Researcher: How can a binder cover nonpolar side chains scattered largely over loops while satisfying the polar backbone between them? That is the problem at this site on a PaaI family thioesterase from an Anaerolineae bacterium.

The target is: MTHQPIPQMTIEALNAACKNTAMEVMGIEAIAIDDEQIELHMPITNAARQPMGLMHGGINMLLAETAASMHSAYLADMTKEAPVGIEINGSHLRSARDGTVKTVGRVLRRTRSLVFHQVDIYHMESGQLLCSARVTNFFKPLPGTNSADG

The starting minibinder is: DDFSPEEAISYYRYYLIVLREMLKEVKASEDGDKKDVAALRRQISRARRRLARYAGDDDEEVLREYQ

Structure prediction before any mutation:
Amino acid sequence: MTHQPIPQMTIEALNAACKNTAMEVMGIEAIAIDDEQIELHMPITNAARQPMGLMHGGINMLLAETAASMHSAYLADMTKEAPVGIEINGSHLRSARDGTVKTVGRVLRRTRSLVFHQVDIYHMESGQLLCSARVTNFFKPLPGTNSADG
Amino acid sequence: DDFSPEEAISYYRYYLIVLREMLKEVKASEDGDKKDVAALRRQISRARRRLARYAGDDDEEVLREYQ
Repeated sequence: MTHQPIPQMTIEALNAACKNTAMEVMGIEAIAIDDEQIELHMPITNAARQPMGLMHGGINMLLAETAASMHSAYLADMTKEAPVGIEINGSHLRSARDGTVKTVGRVLRRTRSLVFHQVDIYHMESGQLLCSARVTNFFKPLPGTNSADG
Repeated sequence: DDFSPEEAISYYRYYLIVLREMLKEVKASEDGDKKDVAALRRQISRARRRLARYAGDDDEEVLREYQ
């Protein structure tokens, strides 16, 4: 199979793909990315709040899944494979009402077919850790990648 | 397990958005590499053909949207 490499996925391309999605509605933006980690920012607005006015704990899982999924797409050879989230777990440690949250997803371990992320979510204004999560993505082979491409 | 048609369509739509944005960036860059442009165009063509296979003939209008 002939393979011509494409350039590394850019942060601008990752953010462009967020248009017309829940990520855009929530204001989630990728700020930095490299082979070790990804950083996202999100303002806390009513879209993220639960009835008591605090950021909903479920948003922590959304942020962790998003960070790991975007970083897995960056790490993948997407000509041959797609990252698929297969496990997420986390601990909600503190609440936040206002401000901005920073989500940092970093690689714990990468194998041929899996990537494991540690994802930590911080309240930027106070520096407090709001959530600590782990996410596993499987690099699922695309059908027909073994056949000749026309 | 294999991708369902819906999963494959969703994947290739996402990937095409990324590839087209990357192509715009490389073409606008002072340091744009003609090999990168060619590689991105080839991959866009491959992704469109694969999307068409999963979407079937009934989704030709969708394919035009990603040209």

Modeller: Every structure and outcome here is a prediction, with no measured affinity behind it. Each round changes binder residues and is compared with the reference, the best design so far.

Researcher: I only have budget for variants that improve binding. Does D1E with D2E qualify?

Modeller: It doesn't; predicted binding is flat. E1 keeps a backbone hydrogen bond to target K140 and E2 adds one, but binder Y11 loses target M78 and L142. The starting design remains the reference.

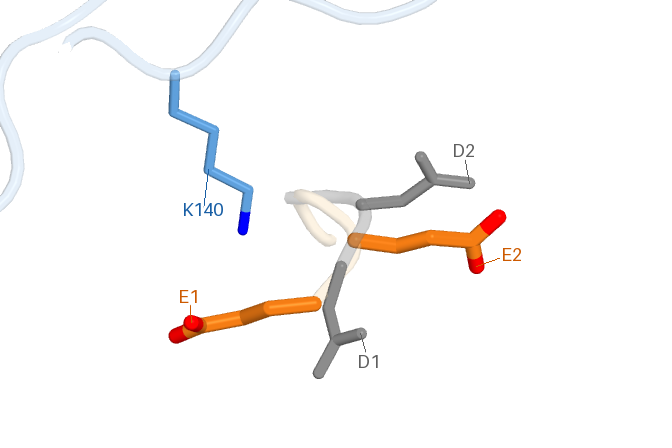
D1E and D2E beside target K140, with old side chains gray, new ones orange and target residues blue. These views use one predicted model apiece and draw its polar contacts as dashes; the description keeps to bonds found in a majority of the models.

Researcher: Does V18A with L19K favour binding or disfavour it?

Modeller: The prediction strongly disfavours it. V18 rests against target M9 and L19 grazes I6, but the variant cannot be placed reliably. Lost nonpolar cover or the added charge could be responsible.

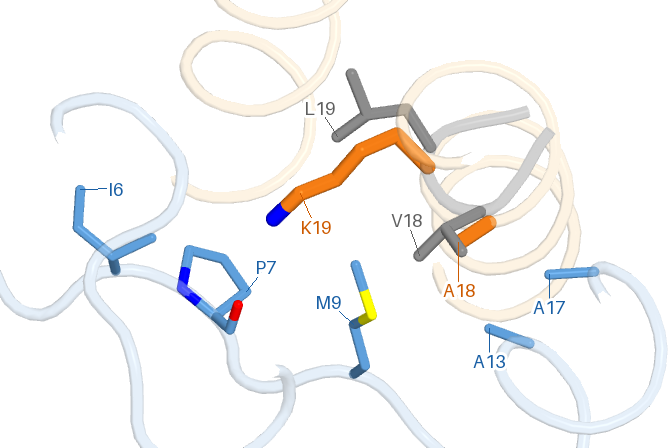
V18A and L19K near target I6 and M9.

Researcher: Does A39Y with R46H weaken binding?

Modeller: Yes, greatly, in the prediction. A39 lies against target I6 and R46 brushes D149; afterwards, no dependable complex emerges. Tyrosine may crowd I6, though neither change is isolated.

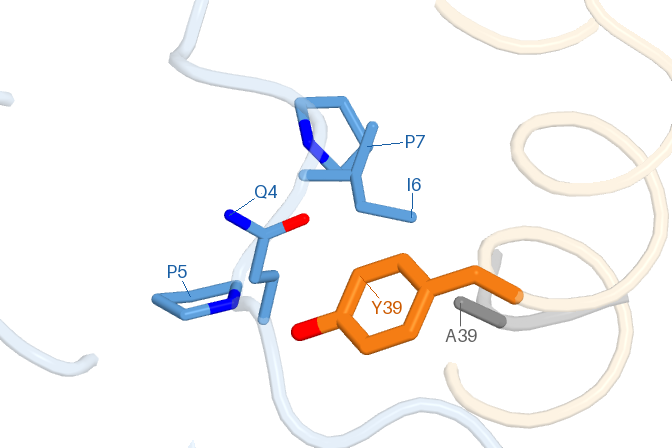
A39Y near target Q4 and I6.

Researcher: Does F3H with Y54R qualify for my budget?

Modeller: It doesn't; predicted binding falls sharply. F3 nestles among target A82, K140, L142 and P143, and Y54 also meets P143. The variant's placement is uncertain, but more polar side chains plausibly suit this patch poorly.

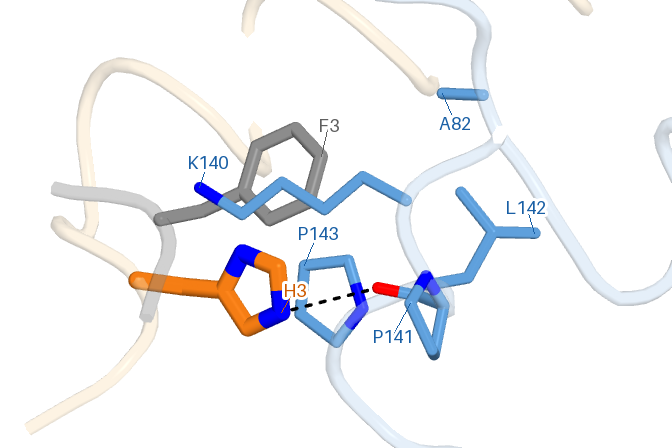
F3H near target A82, K140, L142 and P143.

Researcher: Is Y11K with A39I favourable or unfavourable?

Modeller: Neither, the prediction suggests. K11 gives up tyrosine's contacts with target M78 but keeps A82 and L142 and hydrogen-bonds to the P83 backbone. I39 reaches target Q4 as well as I6, so some extra bulk fits there.

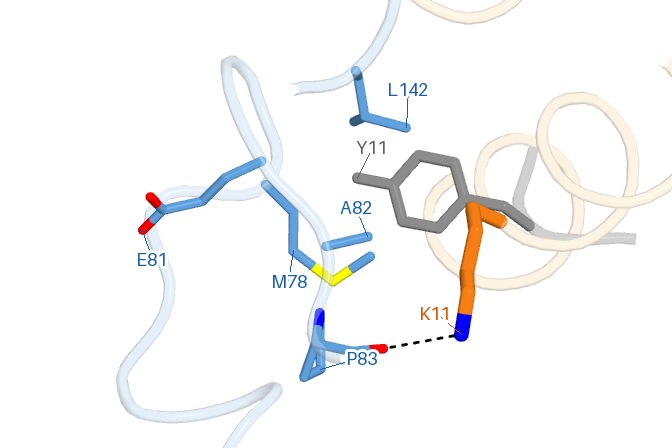
Y11K near target M78, A82, P83 and L142.

Researcher: Do D36M and Y54F weaken binding?

Modeller: No, modelled binding looks unaffected. M36 still meets target P7, and F54 still meets P143. Neither contact appears to need the original polar group.

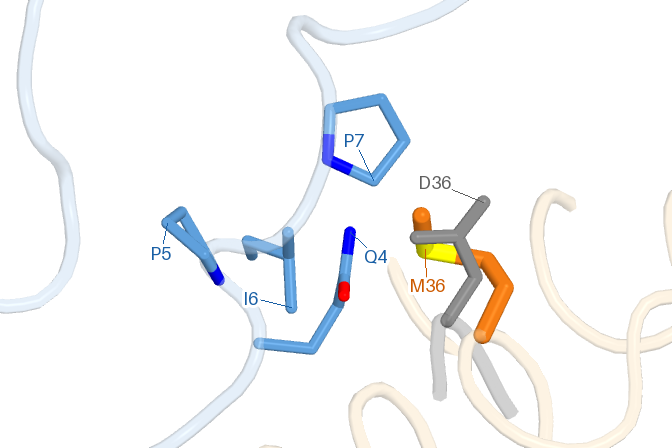
D36M near target P7.

Researcher: Is D36K with R42Y worth my budget?

Modeller: It is; predicted binding goes up, making this the new reference. K36 retains target P7. Where R42 skims target Q4, Y42 hydrogen-bonds to the D149 backbone. Binder Y15 gains target M9 and binder R46 bonds to the target's T79 backbone, although binder Y54 leaves P143. Either change could supply the gain.

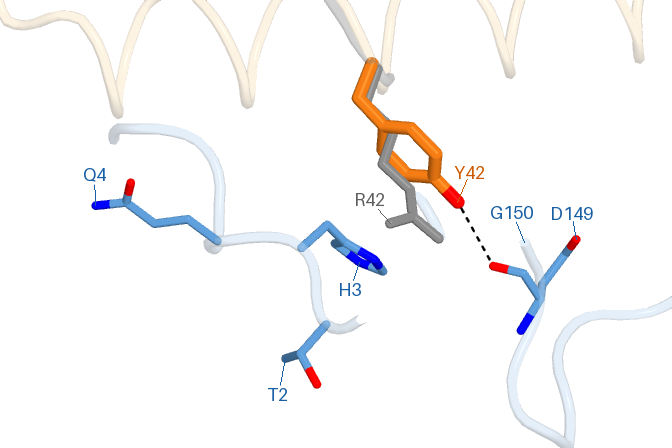
R42Y near target H3, Q4 and D149.

Researcher: Do D2R and M22Y favour binding or disfavour it?

Modeller: They are predicted to disfavour it heavily. M22 fits against target P7 and M9, and D2 lies at the edge of K140; the variant has no trustworthy placement. A rigid ring may fit worse than flexible methionine, or arginine may repel the lysine.

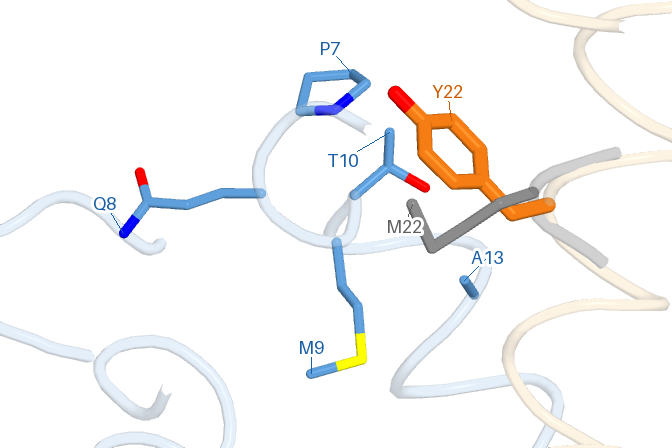
M22Y near target P7 and M9.

Researcher: Does Y11S with A39K weaken binding?

Modeller: Yes, the predicted loss is large. Y11 covers target M78, A82 and L142 and bonds to the M78 and E81 backbones, while A39 adjoins target Q4 and I6. With no reliable arrangement afterwards, lost cover and an awkward lysine are both possible causes.

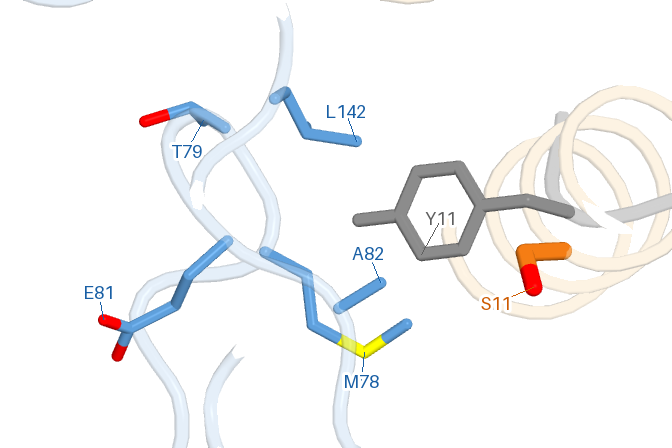
Y11S laid onto the reference's pose, near target M78, A82 and L142.

Researcher: Does K35Y with Q43H qualify as an improvement?

Modeller: It doesn't; computed binding is level. Y35 loses lysine's faint contact with target Q4. H43 keeps target I6 and T79 and bonds to the Q4 backbone, perhaps offset by binder A39 and L40 leaving I6.

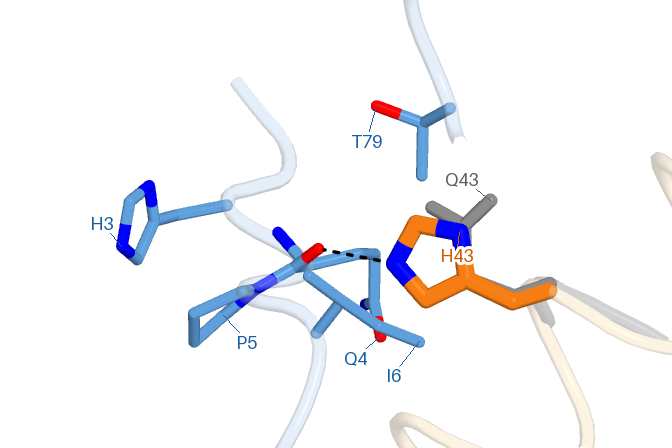
Q43H near target Q4, I6 and T79.

Researcher: Do Y14F and Y15F help or hinder binding?

Modeller: Neither, by the prediction. F14 keeps target A17 and M78, while F15 keeps M78 and trades M9 for I6 and T79. The rings seem sufficient without their hydroxyls.

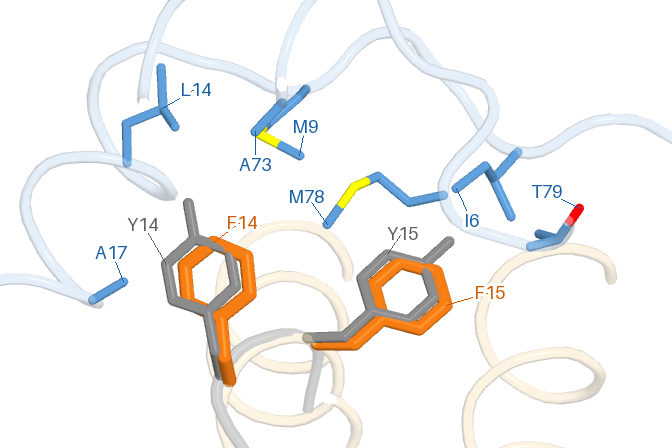
Y14F and Y15F near target I6, A17, M78 and T79.

Researcher: Does Y11T with E21L weaken binding?

Modeller: No, predicted binding holds. T11 loses tyrosine's hydrogen bonds and only grazes target A82 and L142, while L21 keeps A13 and A16. New contacts, including a salt bridge from binder E7 to target K140, may compensate. A small residue at 11 can therefore be tolerated, which casts more suspicion on the earlier A39K.

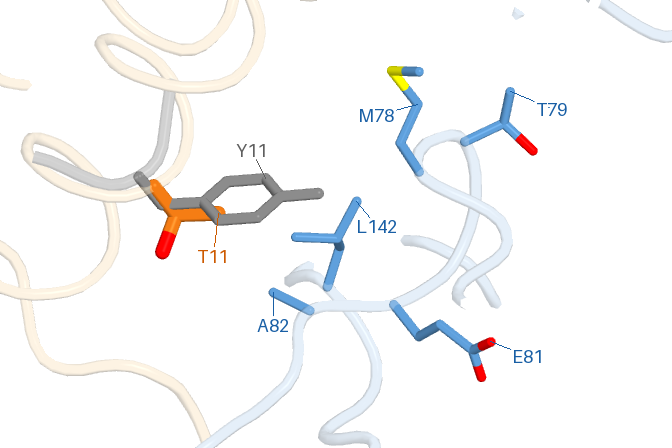
Y11T near target M78, A82 and L142.

Researcher: Would L40I with Y42L earn a place in my budget?

Modeller: It wouldn't; predicted binding goes down. I40 keeps target P7 but loses I6, and L42 cannot make tyrosine's bond to D149. Binder R46 and R50 also lose bonds to the target backbone at T79 and P143. Position 40 loses I6 in neutral rounds too, so the missing hydrogen bonds seem the likelier cause.

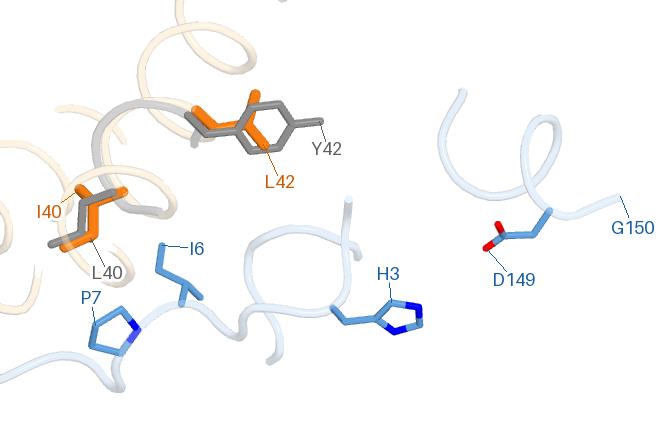
L40I and Y42L near target I6, P7 and D149.

Researcher: Does A8L with Y11H favour binding or disfavour it?

Modeller: The prediction favours it, and it becomes the reference. L8 reaches target P143, where alanine has no lasting contact. H11 keeps target M78, A82, L142 and the M78 backbone bond, though not the E81 bond. Binder Y14 gains target A73. Added nonpolar contact may explain the gain, but the changes are not separated.

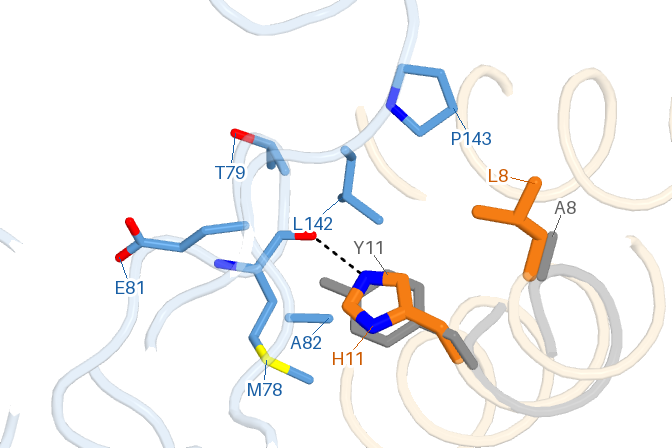
A8L and Y11H near target M78, L142 and P143.

Researcher: Do I9V and K34P weaken binding?

Modeller: No, it looks unchanged in the model. Neither position steadily touches the target before or after, and binder F3 loses target P143 without evident cost.

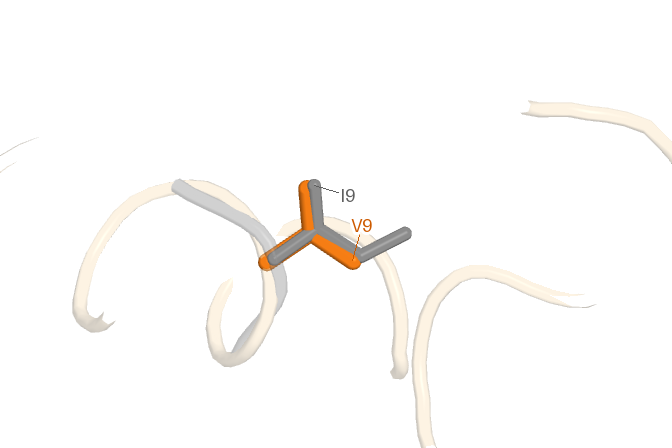
I9V, with no target residue close enough to draw.

Researcher: Does A47G with Q67P merit the expense?

Modeller: It doesn't; expected binding is flat. Old and new residues alike make no persistent target contact.

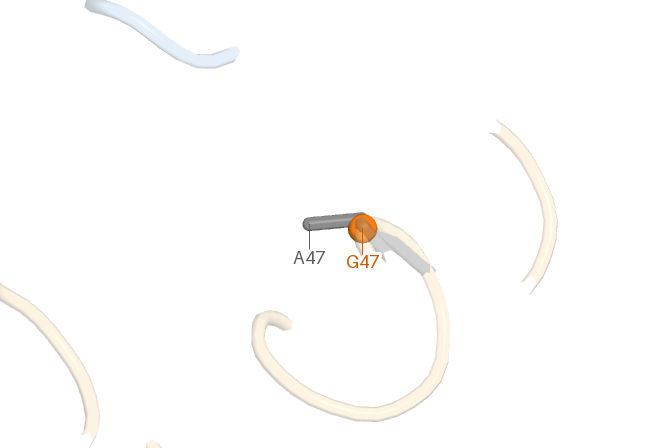
A47G, with no target residue near enough to show.

Researcher: Are D1S and A39S favourable or unfavourable?

Modeller: Neither, it seems from the prediction. S1 swaps the bond to target K140 for one to the P141 backbone and touches P143. S39 trades contact with target Q4 for a P5 backbone bond, while binder Q43 loses target T79. These exchanges appear to balance.

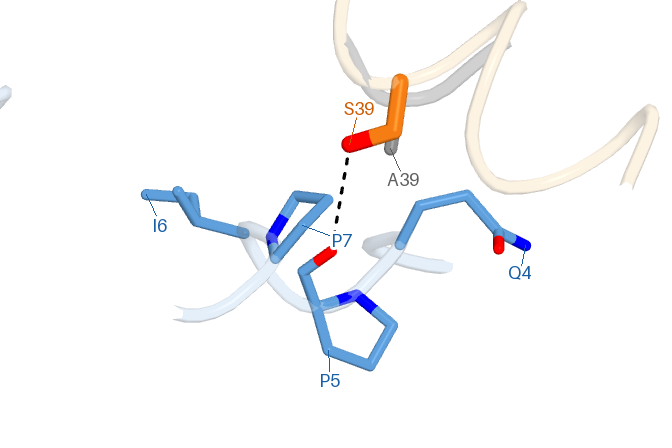
A39S near target Q4 and P5.

Researcher: Which design comes out best overall?

Modeller: The one carrying D36K, R42Y, A8L and Y11H, with a confidently modelled interface and far better predicted binding than the start.

Its sequence is: DDFSPEELISHYRYYLIVLREMLKEVKASEDGDKKKVAALRYQISRARRRLARYAGDDDEEVLREYQ

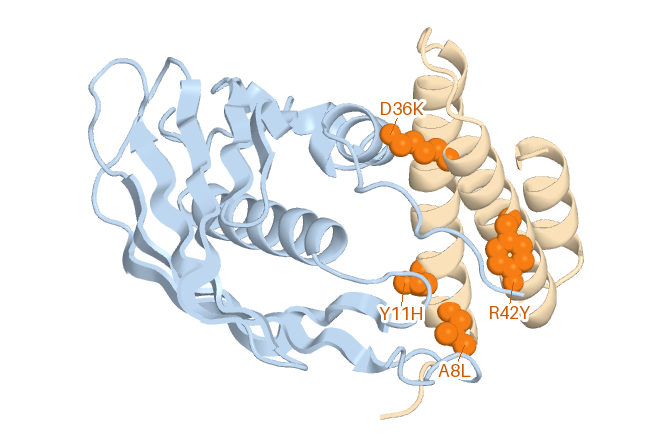
The final complex, with the target pale blue, the binder pale orange and side chains that differ from the start as orange spheres.

Researcher: So what does this target want from a binder?

Modeller: The predictions favour nonpolar cover combined with hydrogen bonds to its backbone. Binder F3 and L8 supply hydrophobic side chains around target P143, and H11 both covers and bonds to target M78, though position 11 accepts varied residues. Rings at binder 14 and 15 also cover M78, while nonpolar V18 and M22 meet target M9.

On the binder's second helix, they favour K36 paired with Y42, and glutamine or histidine at 43 against target I6 and T79. Y42 ends up against target H3, so its D149 bond may be dispensable.

They argue against V18A with L19K, F3H with Y54R, D2R with M22Y, L40I with Y42L, and the pairs placing tyrosine or lysine at binder 39, where alanine, serine and isoleucine are tolerated. Because every change comes paired, single-residue preferences remain inferences.